A minibinder for a Listeria nucleoside triphosphate pyrophosphohydrolase

A proline, the second of a consecutive pair, sits in a surface loop of our target, a nucleoside triphosphate pyrophosphohydrolase from Listeria. Its ring is rigid and nonpolar, and a leucine and a phenylalanine follow it along the chain.

The target sequence: MDYIKWIRSKVGHDKIILNYAAGIIRNDQGQILMQQRGDSHLWGIIGGAMELSENPEDTLRREILEETGLRNIIIEKFQGVYITPELRYPNGDLAQCIDLVYQVYTTEQVDLNFKNEETLALKWIDEPNIPPLFNQNQMVILTDYFQHKKRKS

The starting binder, 65 residues long: MTEEERRRARREELGREFQDELQRIKEAMERYKAEGGDDPAEMEAFYAAKEAAGLRSQALMLEVN

Predicted complex (target, then binder):
């Protein structure tokens, strides 16, 4: 990651706005892919910070590839913008986070053992089994997703 | 105040309470480490506390609607 490192060199720990792109990645069984984060051990959907000169879909594809190895994905729908008014990182950095959330489909297999210290686990999750989430926006994102899915006929 | 405004305000309150609880746990974990703590069982207890806070917050959030 270059942008966050660069901007933090300019502003230190001050609260700033950071933009993220994230994906609710579904398989054919309607499960979604979630990541257990190394920093908190709490869970979220796949995504990451935008780099300078990226469109949000560029960020999304890059982060999905980096975190899961998935290359062949279909971005099906832009779901919306979700704001975390304040997130405090372990090193004391503060941010307001703006998540641009997409619905994504894949038929590829995911190596659920693909990880490093920043990713403790990857897991396909059914709606009843949503694990403890790292913030409230993850809950709102997933609630919106599953409500939309239930209204399909 | 409309019903939607009440629900939004409650979600924001729950979000603040969750982040405050996570911050308290983080600070306790940092103090433990700063004092030389390195027991894996204690580290697991800190993460279990975060998970429990998350599950409680998720349950309360569902009740808002």
């Amino acid at each position: 990651m270059d942008y966050i490192k660069w901007i933090r060199s300019k502003v230190g720990h001050d609260k700033i706005i950071l933009n993220y792109a994230a994906g609710i990645i579904r398989n054919d069984q309607g499960q979604i892919l979630m990541q257990q984060r190394g920093d908190s051990h709490l869970w979220g959907i796949i995504g990451g910070a935008m780099e300078l000169s990226e469109n949000p879909e560029d960020t999304l594809r890059r982060e999905i590839l980096e975190e899961t190895g998935l290359r062949n994905i279909i971005i099906e729908k832009f779901q919306g913008v979700y704001i975390t008014p304040e997130l405090r990182y372990p090193n004391g950095d503060l941010a307001q986070c703006i998540d641009l959330v997409y619905q994504v489909y894949t038929t590829e297999q995911v190596d659920l053992n693909f990880k490093n210290e920043e990713t403790l686990a990857l897991k396909w999750i059914d709606e009843p089994n949503i694990p403890p989430l790292f913030n409230q926006n993850q809950m709102v994102i997933l609630t919106d997703y599953f409500q939309h899915k239930k209204r399909k006929s | 105040m409309t019903e939607e405004e009440r629900r939004r305000a409650r979600r924001e309150e729950l979000g603040r309470e969750f982040q405050d609880e996570l911050q308290r746990i983080k600070e306790a974990m940092e103090r433990y480490k700063a004092e030389g703590g390195d027991d894996p069982a204690e580290m697991e207890a800190f993460y279990a506390a975060k998970e429990a806070a998350g599950l409680r917050s998720q349950a309360l959030m569902l009740e808002v609607n």

All structures and binding outcomes here are predictions from modeled complexes, not measurements.

At the start, the binder's first helix sets Phe18 against target Phe134 and Asn135, and Leu22 against target Leu42. Its second helix runs from target Ser40 and His41, past Pro132, to Met139. Each mutant is made from the current lead, the best design so far, and compared with it. Mutations always refer to the binder.

We begin with S57E and Q58L, in the second helix. Ser57 has no steady contact, while Gln58 hydrogen-bonds to the backbone of target Pro131 and Leu133. The pair is predicted to reduce affinity relative to the starting design. No reliable pose emerges, plausibly because a leucine side chain cannot make those bonds.

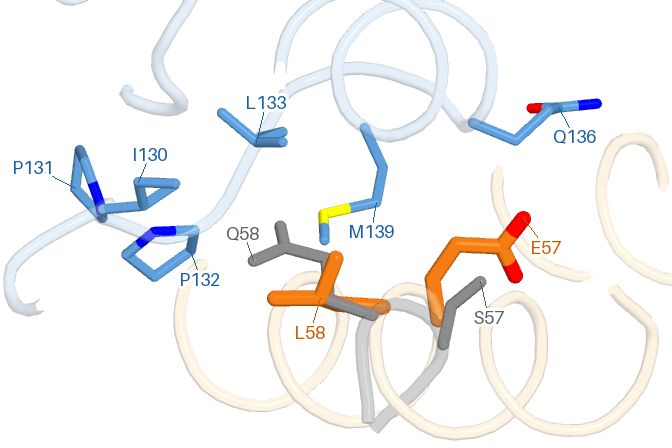
Q58L and S57E near target Pro131, Pro132 and Leu133, with old side chains gray, new ones orange and target residues blue. In every panel, a dashed line is a polar contact in that particular model; the text counts only contacts that most of the models share.

L55W and M61L change second-helix residues that rest on target Pro132 and Met139, respectively. We examine predicted binding, and the result is parity with the current lead, which stays. Trp55 adds target Pro131 and Leu61 keeps Met139, but binder Gln58 loses its bond to Pro131 and binder Glu51 leaves target Leu42. Gains and losses may cancel.

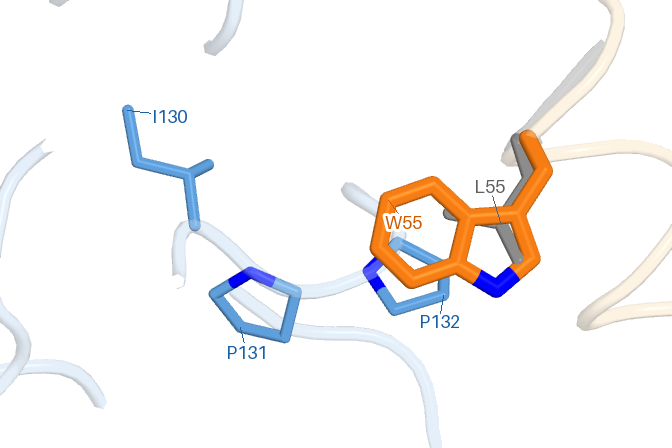
L55W beside target Ile130, Pro131 and Pro132.

Y47G removes a second-helix ring that lies against target Ser40 and His41. So here's the deal with this mutant: it is predicted to bind worse. Its placement is uncertain. Lost packing is a likely cause, and glycine may also loosen the helix.

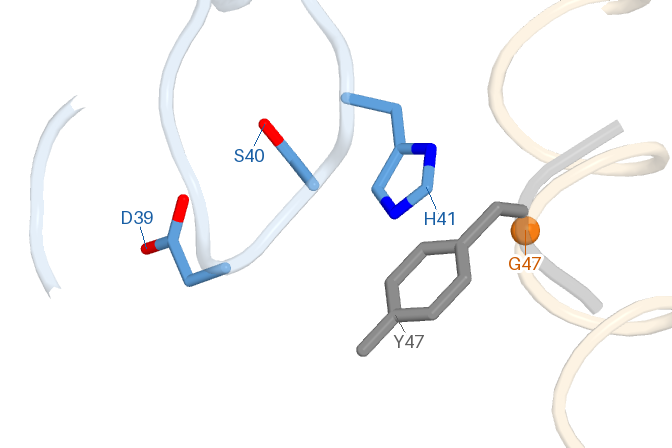
Y47G beside target Asp39, Ser40 and His41.

One turn along, K50T replaces a lysine that leans on target Leu42. Carrying it, the binder forms a predicted interaction far weaker than the current lead's, with no dependable pose. Short, branched threonine probably lacks the reach of lysine's hydrocarbon stem, and it suits a helix less well.

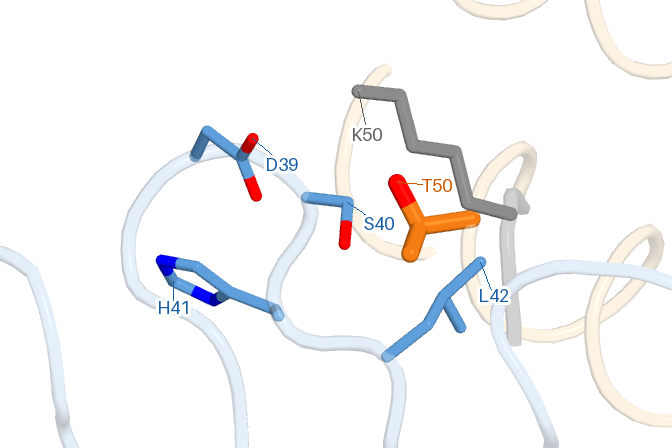
K50T, laid onto the earlier pose, near target Ser40, His41 and Leu42.

L14R alters a first-helix residue with no steady contact, and Y47A takes the ring away from target Ser40 and His41. Together they are predicted to reduce affinity. The complex is poorly defined. Since alanine favors helices, the two mutants at position 47 suggest that the ring itself matters, although Arg14 may contribute here.

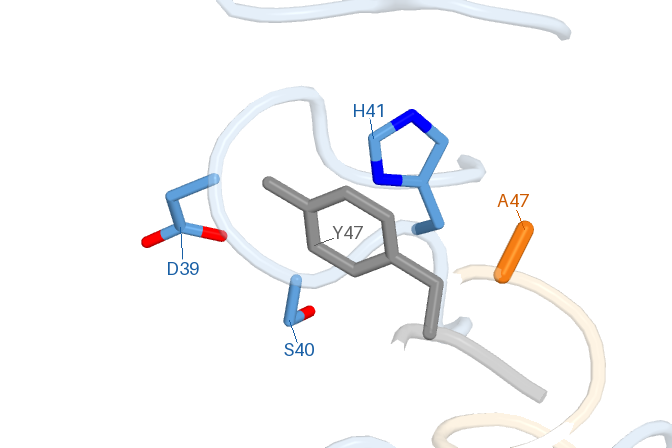
Y47A beside target Asp39, Ser40 and His41.

Q58N shortens by one carbon the amide that bonds to the backbone of target Pro131 and Leu133. When we examine predicted binding, the result is a large gain, and this mutant becomes the current lead. Asn58 keeps those bonds and still touches target Leu133 and Met139, though no longer Pro132. Added contacts do not explain the gain; perhaps the shorter side chain gives up less freedom on binding.

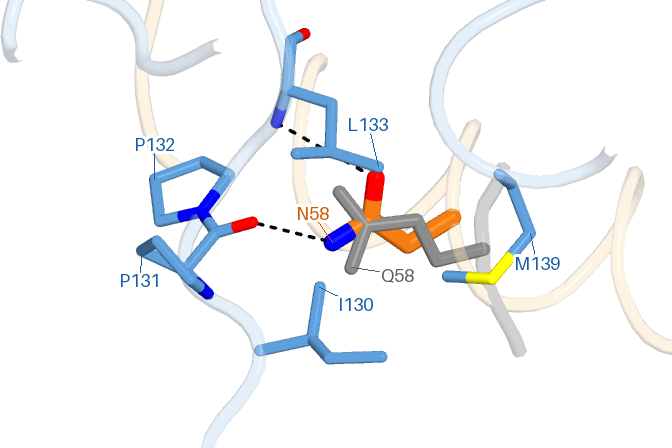
Q58N beside target Pro131, Leu133 and Met139.

Q19W enlarges a first-helix residue that only grazes target Leu87, Arg88 and the stretch from Phe134 to Gln136. Here's the deal: predicted binding is about the same, so the mutation is not kept. Trp19 lies against target Leu87 and Tyr89 and bonds to the Arg88 backbone. Binder Lys26, however, loses its packing with target Pro90, which may offset the benefit.

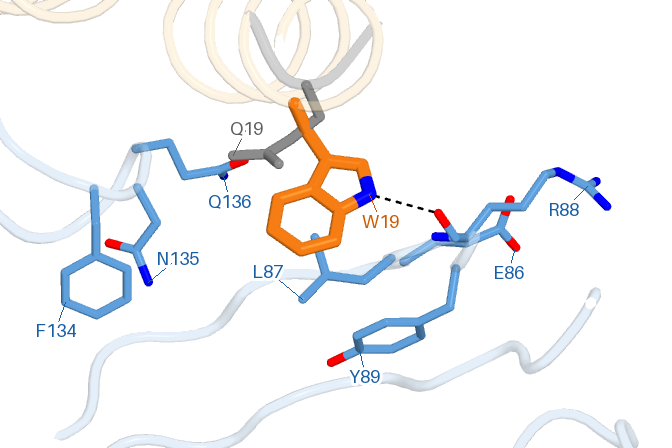
Q19W beside target Leu87, Arg88 and Tyr89.

Now take Q23W with G54Q. Gln23, in the first helix, has no steady partner, and Gly54, in the second, brushes target Pro132 and Leu133. Carrying both mutations, the binder forms a far weaker modeled interaction than the current lead. It cannot be placed with confidence. Glutamine may crowd the target loop, though the tryptophan could share the blame.

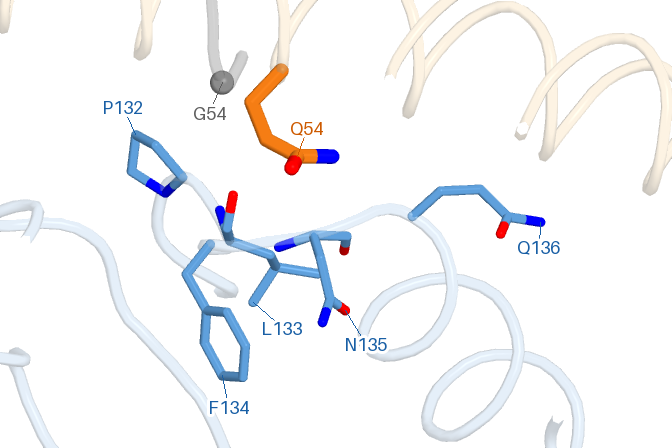
G54Q beside target Pro132, Leu133 and Phe134.

L55K changes the leucine on target Pro132, while N58Q lengthens the amide bonded to target Pro131 and Leu133. Compared with the current lead, the pair is predicted to reduce affinity sharply. Lys55 still meets Pro132 and binder Lys50 gains a bond to the target Asp39 backbone, but Gln58 loses Pro131 and Met139. Glutamine again seems too long for this spot.

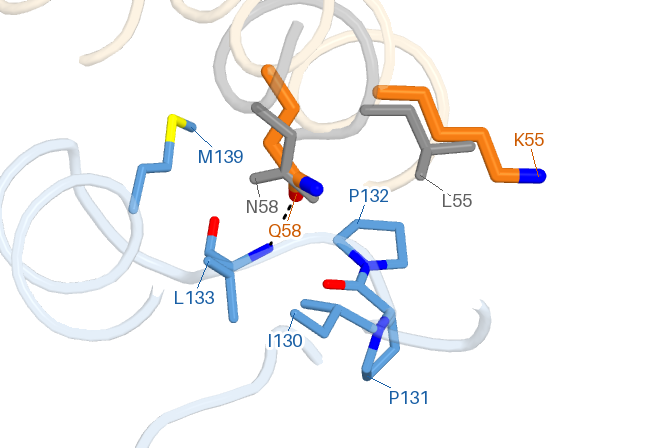
N58Q and L55K near target Pro131, Pro132 and Leu133.

N58G removes that same amide, and L62Y enlarges a second-helix residue that skims target Met139 and Thr143. Examining predicted binding, we find a large loss. Gly58 hardly reaches Met139, and Tyr62 engages no more than leucine does. The missing bonds to the target backbone are the likeliest cause.

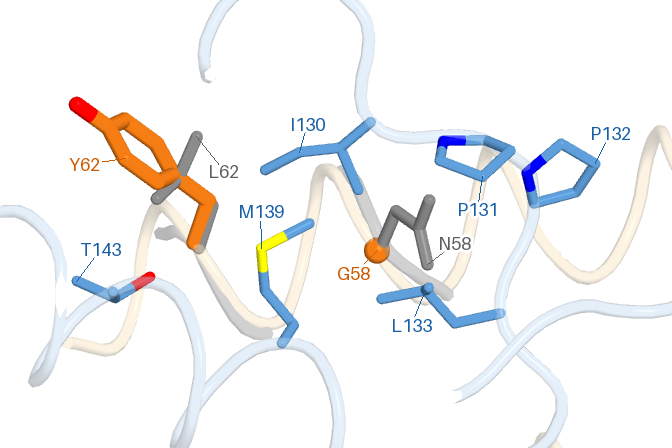
N58G and L62Y near target Leu133, Met139 and Thr143.

In the first helix, F18Y adds a hydroxyl to the ring on target Phe134 and Asn135, and D20P replaces an aspartate salt-bridged to target Arg88. The deal with this mutant is that it is expected to bind worse. The pose shifts and the salt bridge goes. Tyr18 bonds to the target Leu133 backbone while binder Asn58 loses its own bond there, so the two may compete. Proline may also distort the helix.

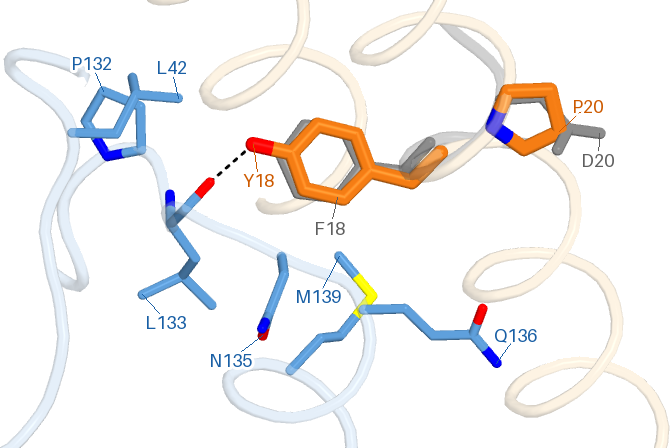
F18Y and D20P, with the old binder laid onto the new pose, near target Leu133, Asn135 and Met139.

F18M swaps the same ring for a flexible chain, and K26V replaces a first-helix lysine that touches target Pro90 and bonds to its backbone. With these, the binder's predicted interaction is far weaker than the current lead's. No trustworthy pose results. Methionine may be a poor substitute for a flat aromatic face.

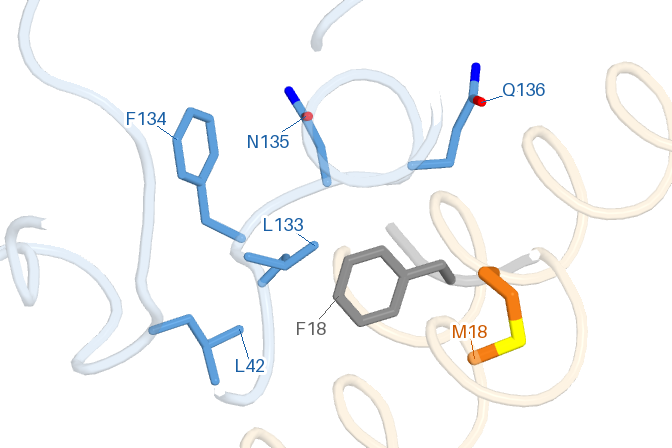
F18M beside target Leu42, Phe134 and Asn135.

F18S takes the ring off target Phe134 and Asn135, while Q19F places one next door, where glutamine lightly touches target Leu87 and Arg88. The combination is predicted to reduce affinity greatly. The binding geometry is unresolved, but a ring at position 19 apparently cannot stand in for one at 18.

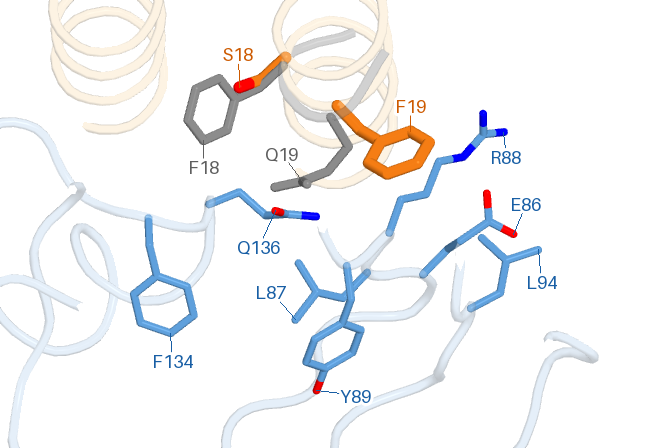
Q19F and F18S, laid onto the earlier pose, near target Leu87, Arg88 and Phe134.

Next, K26V removes the lysine on target Pro90, and N65Y changes the binder's terminal loop residue, which touches target Val140 and bonds to Thr143. We examine predicted binding and find a gain, so both mutations enter the current lead. Val26 has no steady contact, whereas Tyr65 lies along target Thr143, Asp144 and Gln147 and hydrogen-bonds to Asp144. A ring with a polar tip plausibly suits this polar helix face, though its effect is not isolated.

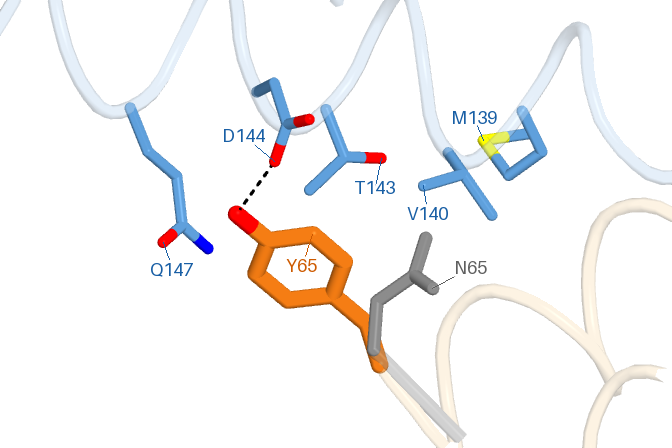
N65Y beside target Thr143, Asp144 and Gln147.

E12N changes a first-helix glutamate resting on target Pro85, and G54A adds a methyl where glycine brushes target Pro132 and Leu133. So here's the deal: the mutant is predicted to bind better, and it becomes the current lead. Asn12 keeps Pro85 and bonds to target Gln136, while binder Gln19 trades its Gln136 bond for bonds to the backbone of target Glu86 and Arg88. Ala54 nestles against target Leu42 and Pro132, perhaps filling a gap too small for glutamine. Either mutation, or both, could be responsible.

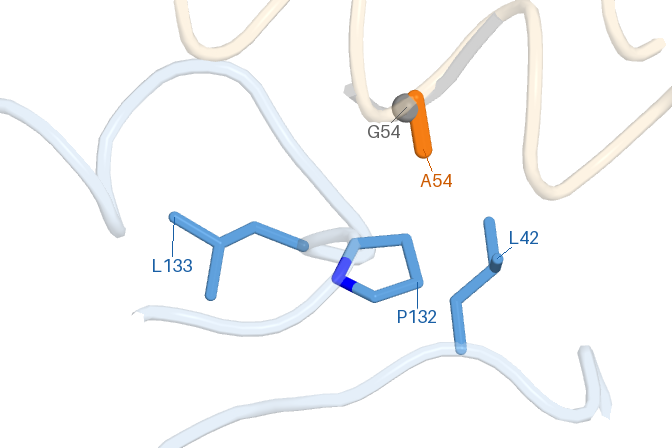
G54A beside target Leu42, Pro132 and Leu133.

F18Y modifies the ring on target Phe134 and Asn135, and Y65L replaces the tyrosine bonded to target Asp144. Carrying both, the binder forms a weaker computed interaction than the current lead. Tyr18 bonds to the target Leu133 backbone but leaves Phe134. Leu65 touches target Met139, Val140 and Thr143, giving up Asp144 and Gln147. Binder Asn12 and Gln19 also lose their hydrogen bonds, so the cost is probably spread out.

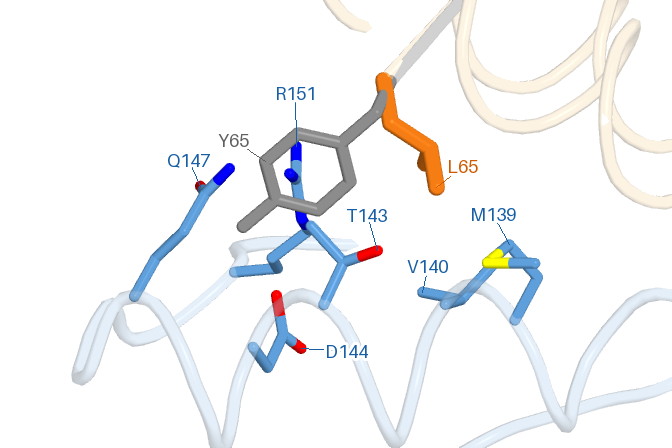
Y65L beside target Val140, Thr143, Asp144 and Gln147.

Q23I changes a first-helix glutamine that scarcely reaches target Pro90. It is predicted to leave affinity about level with the current lead, and is not carried forward. Ile23 contacts target Arg88, apparently to little effect.

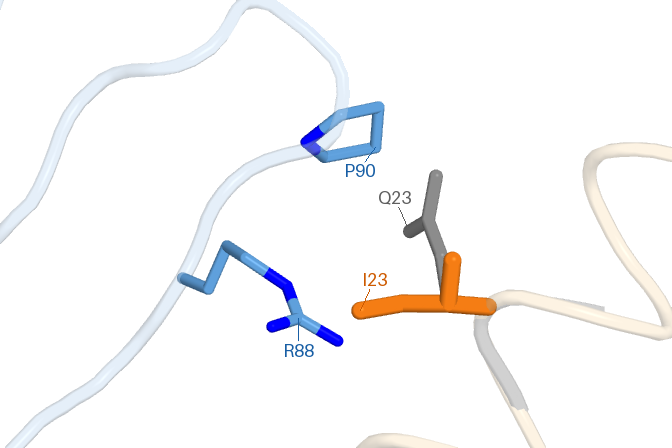
Q23I beside target Arg88 and Pro90.

N12H replaces the asparagine that touches target Pro85 and bonds to Gln136, and L62T shrinks the leucine skimming target Met139 and Thr143. Examining predicted binding, we find a loss. His12 keeps only Pro85, and Thr62 just grazes Met139. Binder Gln19 loses its backbone partners, and binder Asn58 its bond to target Leu133, which suggests that these polar contacts depend on one another.

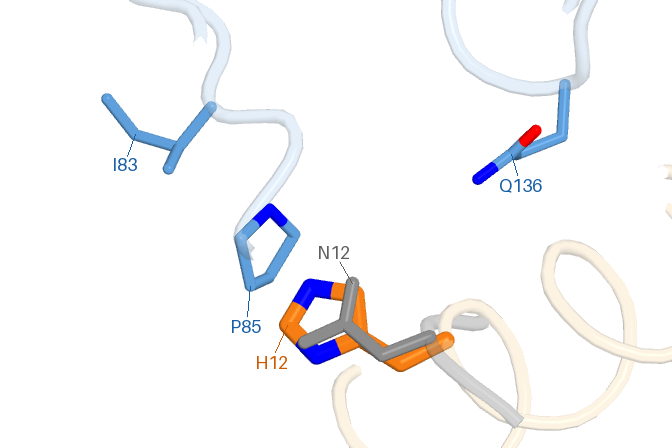
N12H beside target Ile83, Pro85 and Gln136.

Q19N shortens the glutamine bonded to target Glu86 and Arg88, and N58I replaces the asparagine bonded to target Pro131 and Leu133. The deal here is that the mutant is predicted to bind far worse. It has no convincing pose. Isoleucine's side chain cannot hydrogen-bond, and Asn19 may fall short of its partners.

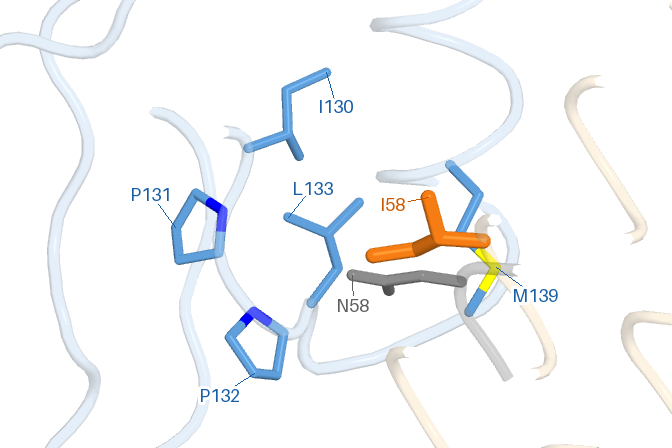
N58I beside target Pro131, Leu133 and Met139.

The best design overall carries E12N, K26V, G54A, Q58N and N65Y. It is predicted to bind far better than the start, and its interface is modeled with confidence.

Its sequence: MTEEERRRARRNELGREFQDELQRIVEAMERYKAEGGDDPAEMEAFYAAKEAAALRSNALMLEVY

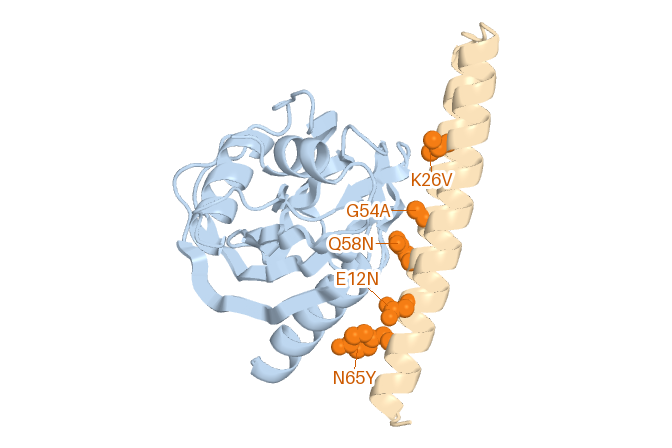
The final complex, with the target pale blue, the binder pale orange and side chains that differ from the start as orange spheres.

What does this target want? The predictions most clearly favor asparagine at binder position 58, bonded to the backbone of target Pro131 and Leu133. Around it they favor nonpolar packing, with binder Phe18 on target Phe134 and Asn135, a small Ala54 against target Leu42 and Pro132, and hydrophobic residues at 55 and 61 on target Pro132 and Met139. Single mutations also support keeping binder Tyr47 and Lys50, although the lysine is not among the final contacts.

Farther out, the favored side chains make polar contacts: binder Asn12 with target Gln136, binder Gln19 with the backbone of target Glu86 and Arg88, binder Asp20 with target Arg88, and binder Tyr65 with target Asp144. These preferences, like those at 18 and 54, rest largely on paired mutations and are less certain. The predictions argue against replacing Asn58 or Phe18, stripping the ring from 47, or putting threonine at 50, a long side chain at 54 or proline in the first helix. Tryptophan at 19 or 55 adds contacts without a predicted gain in affinity.